# Designing a minibinder against RsmD

A partly greasy, partly polar surface poses a chemical problem: a binder must cover the hydrophobic groups while compensating polar ones for the water they lose. The site on this target, the Bacteroidota 16S rRNA (guanine(966)-N(2))-methyltransferase RsmD, is such a mixture.

Target sequence: MRITGGTLKGRRPKVSKSFKGRPTTDFGRESLFNLLRSRVDLEGASVLELFAGTGMVGLEFFSRGCASVVSVEKDPAAVRGMHGIARAWELDEWQIVRADAMGFVKKSLTQFDLVFADPPYDLPELTKIPEWVLEGSLLVPGGWFILEHGERTDVSHHAGFKETRKYGHVHFSLFKK

Starting 78-residue binder: MKKFLSVAKAKDKKGDNVTLKLYKDGRFYEVEAYYENSDEIDYIYIEPNGNILDDGPSESMEKAIKEMVKKAREKEAQ

The two are predicted to dock like this:
């Protein structure tokens, strides 16, 4: 896997091989950031990445000029992998939190310009995530929430919903607070 | 630019010695935990207000971290 654009384009982080989750493809990440380019000003933004996995999406945010990223992941191997990348690439302002994502959302008192979530597609509470992010304190006024999901998920009824875009089997739904 | 702030001692969940090094990284604090019987370093995320959202620290470690952060916040307010 490689960074698909921005100041870190072409770099290949050493990601954890013991992580068992669904890694994003280079195409999927490139498609996400192409979608965001015309809709969201990423320069200087503070980002929360939920269900971070290998951390590739968080790295793409850095590469596109975000000022800080908080990555939340419960799998210890994935967390160690992200810390390894942060040290090797000398990335400051990348906070890597070992925690359950929904616990973090309910307990955190920090605000962000943008929240991205890539939950397991079979997560029972998946369709409630937009409500928890948008109604809580995680987003600044006018902030964006982006949810990656599968074909069978419909979140278009939530307040703040703007659009859903499909790239192969992957869908991104965008919400504005 | 991760900035070193302080160091303290604590006990892990087994009662073994742990050295805690507190840093400031942007808006957040981070603790590096050095365990007596391991070469691995744990990293502990701390919100600006002192909340510890990571689930790994022992009770002794949490108490020490909260005191370290309290002192750091007081010094920043001067």
């Amino acid at each position: 896997m490689r960074i698909t654009g921005g100041t870190l384009k072409g770099r290949r982080p050493k990601v954890s091989k013991s992580f068992k989750g669904r890694p994003t493809t280079d195409f999927g990440r490139e498609s996400l950031f192409n979608l965001l380019r015309s809709r969201v000003d990423l320069e200087g933004a503070s980002v929360l990445e939920l269900f971070a996995g290998t951390g590739m999406v968080g790295l793409e945010f850095f590469s596109r000029g975000c000022a800080s990223v908080v990555s939340v992941e419960k799998d210890p191997a994935a967390v160690r992998g992200m810390h390894g990348i942060a040290r090797a690439w000398e990335l400051d302002e990348w906070q890597i939190v070992r925690a359950d994502a929904m616990g973090f959302v309910k307990k955190s008192l920090t605000q962000f310009d943008l929240v991205f979530a890539d939950p397991p597609y079979d997560l029972p509470e998946l369709t409630k995530i937009p409500e928890w992010v948008l109604e809580g304190s995680l987003l600044v006024p006018g902030g964006w929430f982006i949810l990656e999901h599968g074909e069978r998920t419909d979140v278009s009824h939530h307040a703040g919903f703007k659009e859903t875009r499909k790239y192969g089997h992957v869908h991104f739904s965008l919400f504005k607070k | 630019m991760k900035k070193f702030l302080s160091v303290a001692k604590a006990k892990d969940k087994k009662g073994d010695n742990v050295t805690l090094k507190l840093y400031k990284d942007g808006r957040f604090y981070e603790v590096e935990a050095y365990y007596e019987n391991s070469d691995e370093i744990d990293y502990i995320y701390i919100e600006p207000n002192g909340n510890i959202l990571d689930d790994g620290p022992s009770e002794s470690m949490e108490k020490a971290i909260k005191e370290m952060v309290k002192k750091a916040r007081e010094k920043e307010a001067q």

No experimental data stand behind these structures or outcomes; all are computed predictions. Each mutant is made from, and compared with, the template, meaning the best design so far. Changed residues always belong to the binder, and the partners they touch to the target.

## 1. Glu40 to Arg, Asp54 to Leu

Both positions lie in loops. Glu40 grazes target Arg80, and Asp54 hydrogen-bonds to the Arg98 backbone. Compared with the template, these changes produce looser predicted binding. No reliable pose emerges. Repulsion between Arg40 and target Arg80 is plausible, but either change could be responsible.

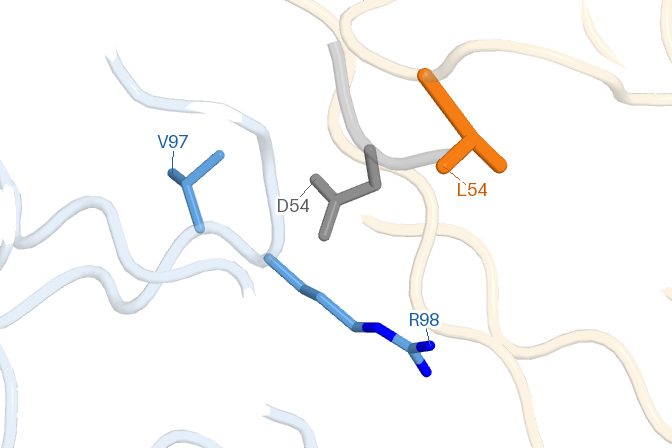
Asp54 to Leu, with the old side chain gray, the new one orange, and target Val97 and Arg98 blue. Dashes in these pictures mark polar contacts in a single prediction; only those that persist from model to model count as bonds in the text.

## 2. Arg27 to Ala, Tyr29 to Met

Loop residue Arg27 hydrogen-bonds to the backbone of target Gln111, while Tyr29 in strand 3 brushes Gln95. After these changes, the binder is expected to lose affinity. Its placement is uncertain, though alanine's inability to make the Gln111 bond may contribute.

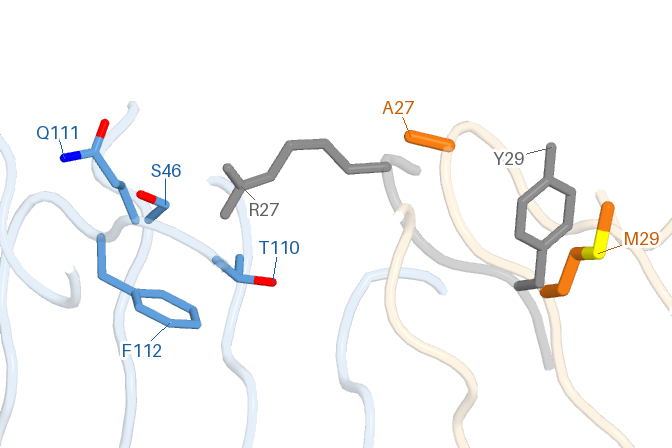
Arg27 to Ala and Tyr29 to Met, with target Ser46, Thr110, Gln111 and Phe112.

## 3. Tyr45 to Phe

Tyr45, in strand 4, rests against target Val70, Gln95, Val97 and Phe104. The prediction classes this mutant as strongly affinity-enhancing, and it becomes the template. Phe45 keeps the same partners. Only the hydroxyl is gone, suggesting that a polar group is costly to bury in this largely hydrophobic patch.

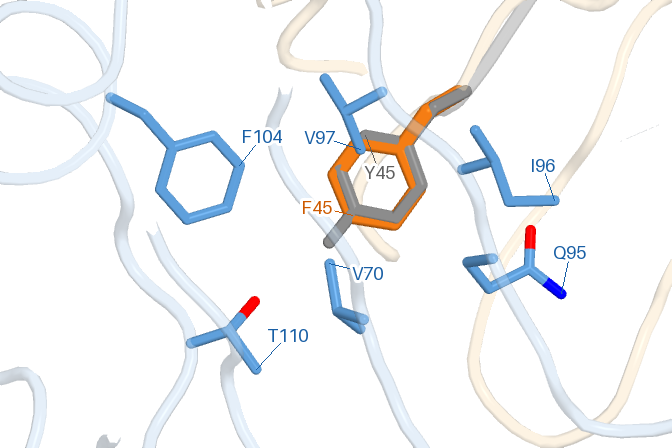
Tyr45 to Phe, with target Val70, Gln95, Val97 and Phe104.

## 4. Glu30 to Asp, Leu53 to Pro

Glu30 in strand 3 skims target His83 and Gln95; loop residue Leu53 lies against Phe104, Lys107 and Ser108. Together the changes produce far looser modelled binding than the template's. There is no dependable pose to inspect, but proline may distort the loop and sacrifice leucine's packing.

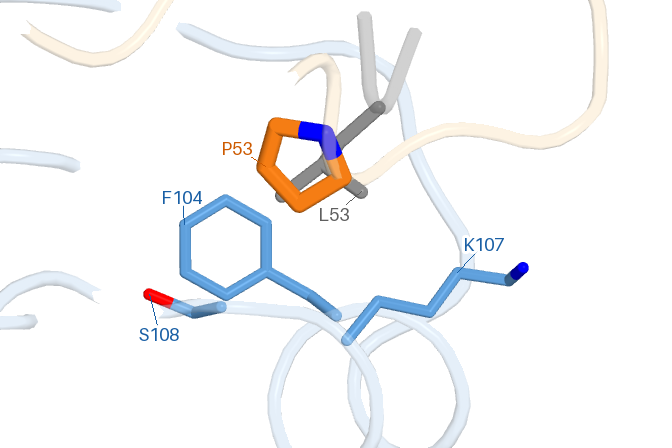
Leu53 to Pro, with target Phe104, Lys107 and Ser108.

## 5. Phe45 to Trp, Leu53 to Asp

Phe45 covers the patch around target Val70 and Val97, and shares Phe104 with Leu53. After both changes, the binder shows a large predicted loss in affinity and no trustworthy pose. Tryptophan may be too bulky, aspartate may be too polar beside Phe104, or both.

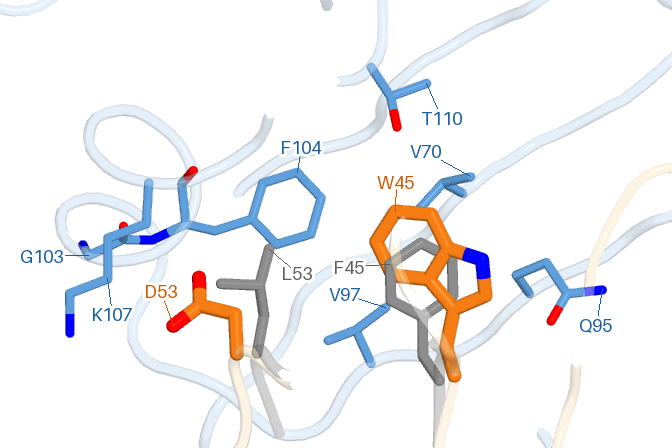
Phe45 to Trp and Leu53 to Asp, laid onto the earlier design's pose, with target Val70, Val97, Phe104 and Lys107.

## 6. Asp25 to Leu, Pro48 to Gln

Asp25 in strand 2 touches and hydrogen-bonds to target Gln95, close to the like charge of Asp92. Loop residue Pro48 just reaches Thr110. The mutant is computed to be affinity-neutral, so the template stays. Leu25 leans on Asp92 and Gln95, while Gln48 finds no lasting partner. Relief from repulsion may be offset by the lost hydrogen bond.

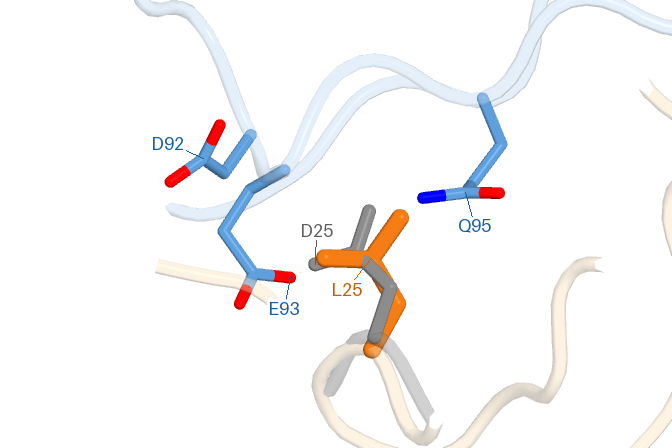
Asp25 to Leu, with target Asp92, Glu93 and Gln95.

## 7. Phe28 to Tyr, Asp54 to Glu

Phe28 in strand 3 sits against target Val70, Gln95 and Thr110, and Asp54 bonds to the Arg98 backbone. The pair produces much looser predicted binding than the template's.

Tyr28 keeps the same neighbours, and Glu54 lies along Val97 and Arg98. Binder Gly26 gains a hydrogen bond to target Glu93, while binder Asn51 loses one to Lys107. Burying a hydroxyl may again be costly, although this mutant does not isolate it.

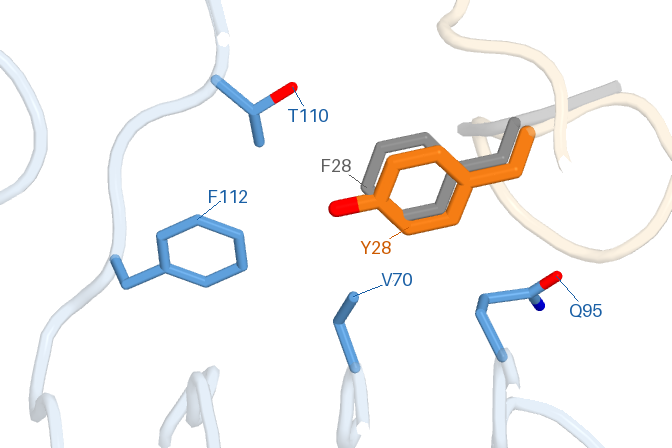
Phe28 to Tyr, with target Val70, Gln95, Thr110 and Phe112.

## 8. Glu47 to Leu

Loop residue Glu47 nestles against a target loop, hydrogen-bonding to Ser108 and Thr110 and to the backbone of Leu109 and Thr110. After this change, the binder is expected to lose affinity sharply. No convincing pose remains, probably because leucine cannot replace a carboxylate that accepts bonds from hydroxyls and backbone amides.

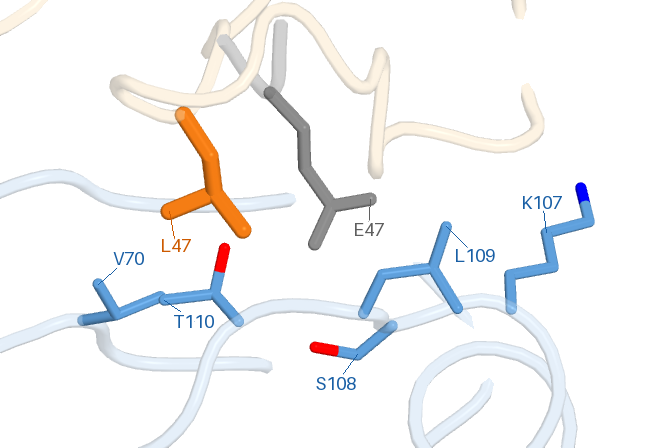
Glu47 to Leu, with target Ser108, Leu109 and Thr110.

## 9. Glu40 to Asp

In the current template, Glu40 forms a salt bridge with target Arg80. The predicted classification is affinity-neutral, and the change is not kept. The shorter Asp40 makes no persistent contact, which suggests that the bridge contributes little.

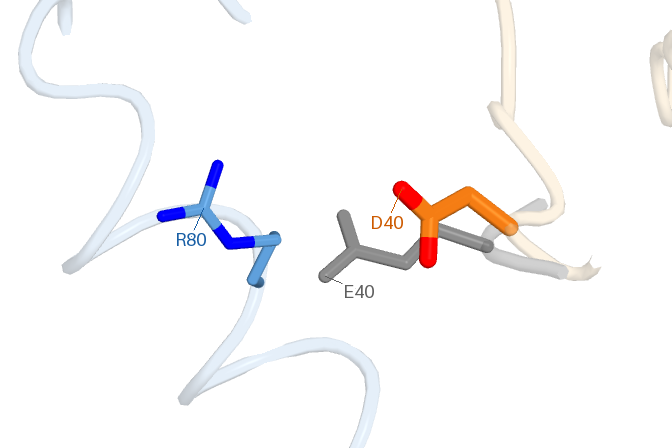
Glu40 to Asp, with target Arg80.

## 10. Arg27 to Leu, Asp54 to Tyr

Arg27 and Asp54 hydrogen-bond to the target backbone at Gln111 and Arg98, respectively. Replacing them produces far looser computed binding, with the pose unresolved. As in mutant 2, losing arginine's bond may matter, but so may the added bulk at position 54.

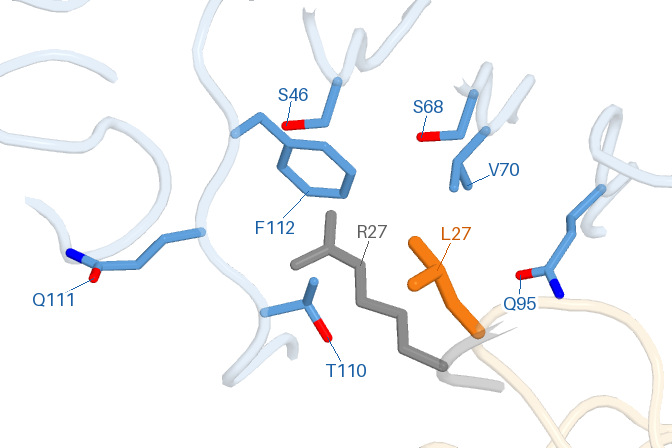
Arg27 to Leu, with target Thr110, Gln111 and Phe112.

## 11. Asp25 to Lys, Asp55 to Glu

Asp25 bonds to target Gln95 beside acidic Asp92, and loop residue Asp55 pairs backbone to backbone with Arg98. After these changes, the binder shows a predicted gain in affinity and becomes the template.

Lys25 rests on Asp92 and Gln95, bonding to the latter through its own backbone. Glu55 retains the Arg98 pairing, touches Ala99 and hydrogen-bonds to the Asp100 backbone. Binder Met1 loses its bond to Asp92. Reduced repulsion and glutamate's longer reach could both help.

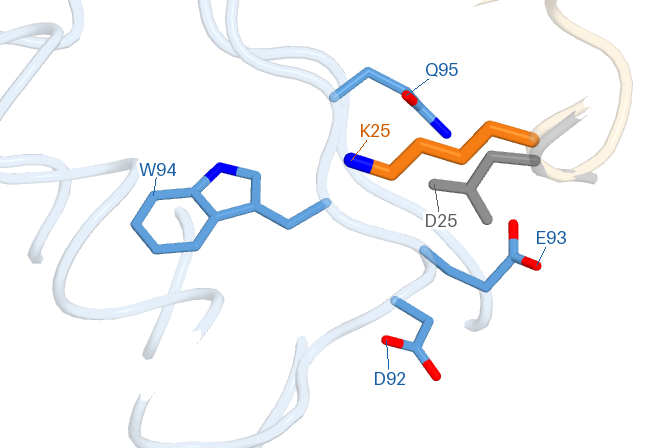
Asp25 to Lys, with target Asp92, Glu93, Trp94 and Gln95.

## 12. Lys25 to Asn, Asp54 to Glu

Lys25 contacts target Asp92 and Gln95; Asp54 touches Val97 and bonds to the Arg98 backbone. This mutant is modelled as affinity-neutral and is not carried forward.

Asn25 bonds to the Asp92 backbone, and Glu54 keeps aspartate's contacts while also leaning on Arg98. Binder Glu55 loses its Asp100 bond. The apparent tolerance of Glu54 points to Tyr28 as the likelier problem in mutant 7.

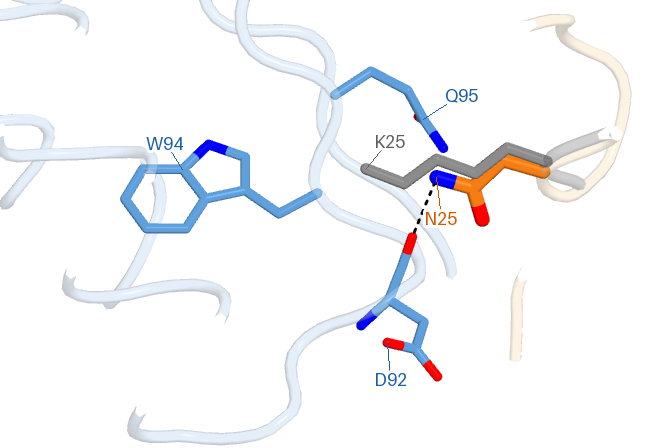
Lys25 to Asn, with target Asp92, Trp94 and Gln95.

## 13. Phe28 to Thr

The Phe28 ring spans target Val70, Gln95 and Thr110. Compared with the template, threonine produces much looser predicted binding.

Thr28 offers only a hydrogen bond to Gln95. Binder Arg27 loses its Gln111 bond and Phe45 leaves Val70, although binder Tyr43 gains packing against Arg87. The ring seems both to cover the target and to support neighbouring contacts.

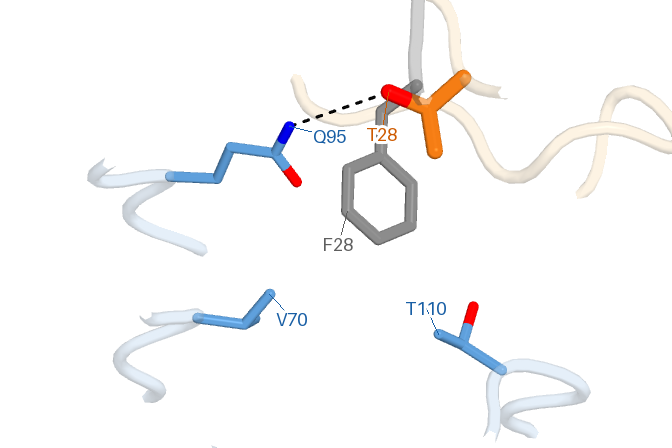
Phe28 to Thr, with target Val70, Gln95 and Thr110.

## 14. Lys25 to Ser

Lys25 lies across target Asp92 and Gln95. After this change, expected affinity is on a par with the template, which stays. Ser25 hydrogen-bonds to Gln95 and the Asp92 backbone, so a positive charge appears unnecessary here.

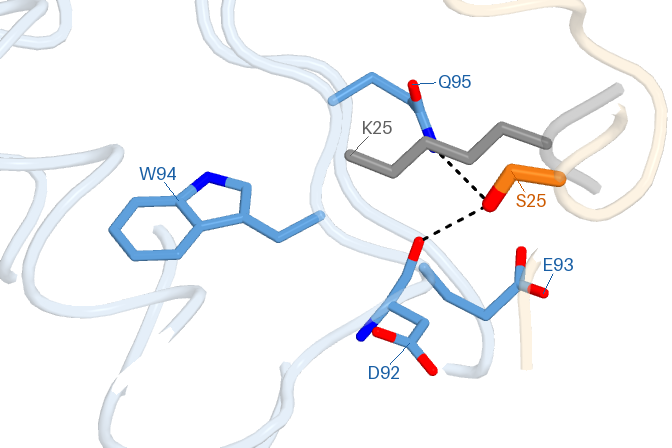
Lys25 to Ser, with target Asp92, Glu93, Trp94 and Gln95.

## 15. Phe45 to Pro, Leu53 to Met

Phe45 contacts target Val70, Gln95, Val97 and Phe104, while Leu53 meets Phe104, Lys107 and Ser108. The predicted classification is strongly affinity-reducing.

Pro45 reaches only Ile96 and Val97, and Met53 shifts onto Val70, Val97 and Phe104. Binder Phe28 loses Val70 and Thr110, and Arg27 its Gln111 bond, though binder Met1, Glu40 and Tyr43 gain contacts. Proline probably disturbs strand 4 as well as vacating the ring's space.

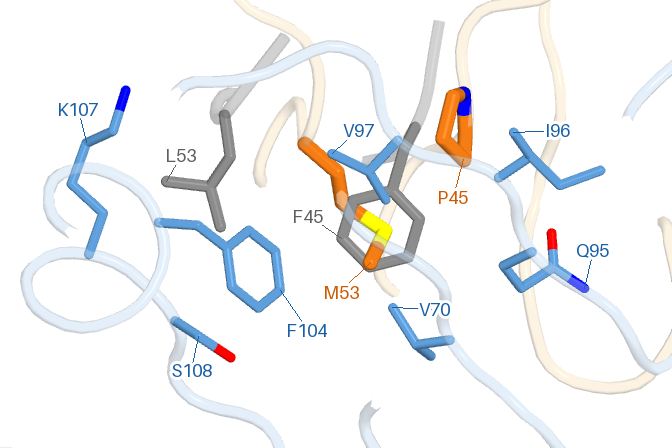
Phe45 to Pro and Leu53 to Met, with target Val70, Ile96, Val97 and Phe104.

## 16. Leu53 to Met, Asp54 to Thr

Leu53 covers target Phe104, Lys107 and Ser108, while Asp54 touches Val97 and bonds to the Arg98 backbone. These changes produce tighter predicted binding than the template's, and both are kept.

Met53 retains leucine's partners, and Thr54 rests on Arg98 without aspartate's hydrogen bond. The backbones of binder Ile52 and Glu55 gain bonds to Lys107 and Arg98, respectively, while binder Asn51 loses its Lys107 bond. The loop may settle more snugly, but neither change can be credited alone.

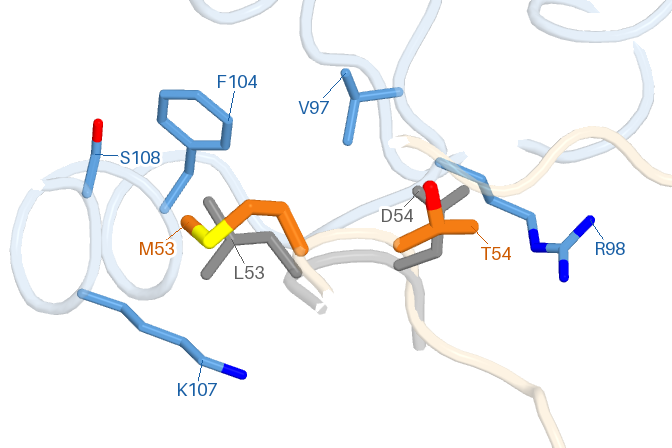
Leu53 to Met and Asp54 to Thr, with target Val97, Arg98, Phe104, Lys107 and Ser108.

## What this target wants from a binder

Mutant 16 is the best design overall, with a confidently modelled interface and far better predicted binding than the start. It carries Asp25 to Lys, Tyr45 to Phe, Leu53 to Met, Asp54 to Thr and Asp55 to Glu.

Final sequence: MKKFLSVAKAKDKKGDNVTLKLYKKGRFYEVEAYYENSDEIDYIFIEPNGNIMTEGPSESMEKAIKEMVKKAREKEAQ

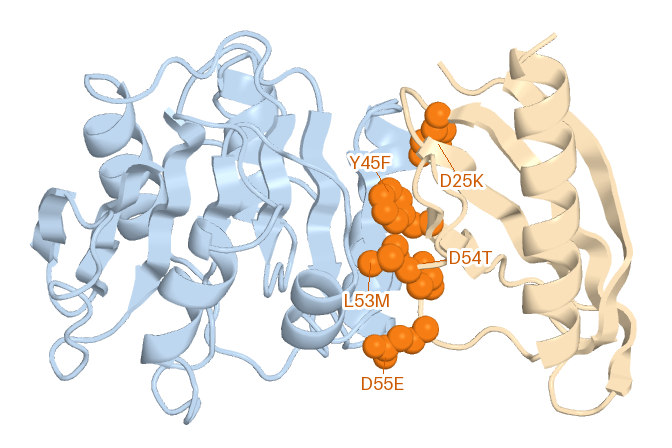
The final complex, with the target pale blue, the binder pale orange and side chains that differ from the start as orange spheres.

The predictions favor phenylalanines at binder positions 28 and 45 over the patch around target Val70, and methionine or leucine at 53 against Phe104. Around this core they favor polar anchors: Glu47 for the target's Ser108 to Thr110 loop, probably Arg27 for the Gln111 backbone, and possibly Glu55 along Arg98 to Asp100. Binder Tyr43 contacts target His83 and Arg87 but is untested.

Binder position 25 accepts lysine or a small neutral polar residue, 40 takes either acid, and 54 accommodates threonine or an acid. The predictions argue against a ring hydroxyl at 45, shrinking Phe28, or making position 47 hydrophobic. On the weaker evidence of paired changes, they also disfavor tyrosine at 28, tryptophan or proline at 45, proline or aspartate at 53, and leucine or tyrosine at 54.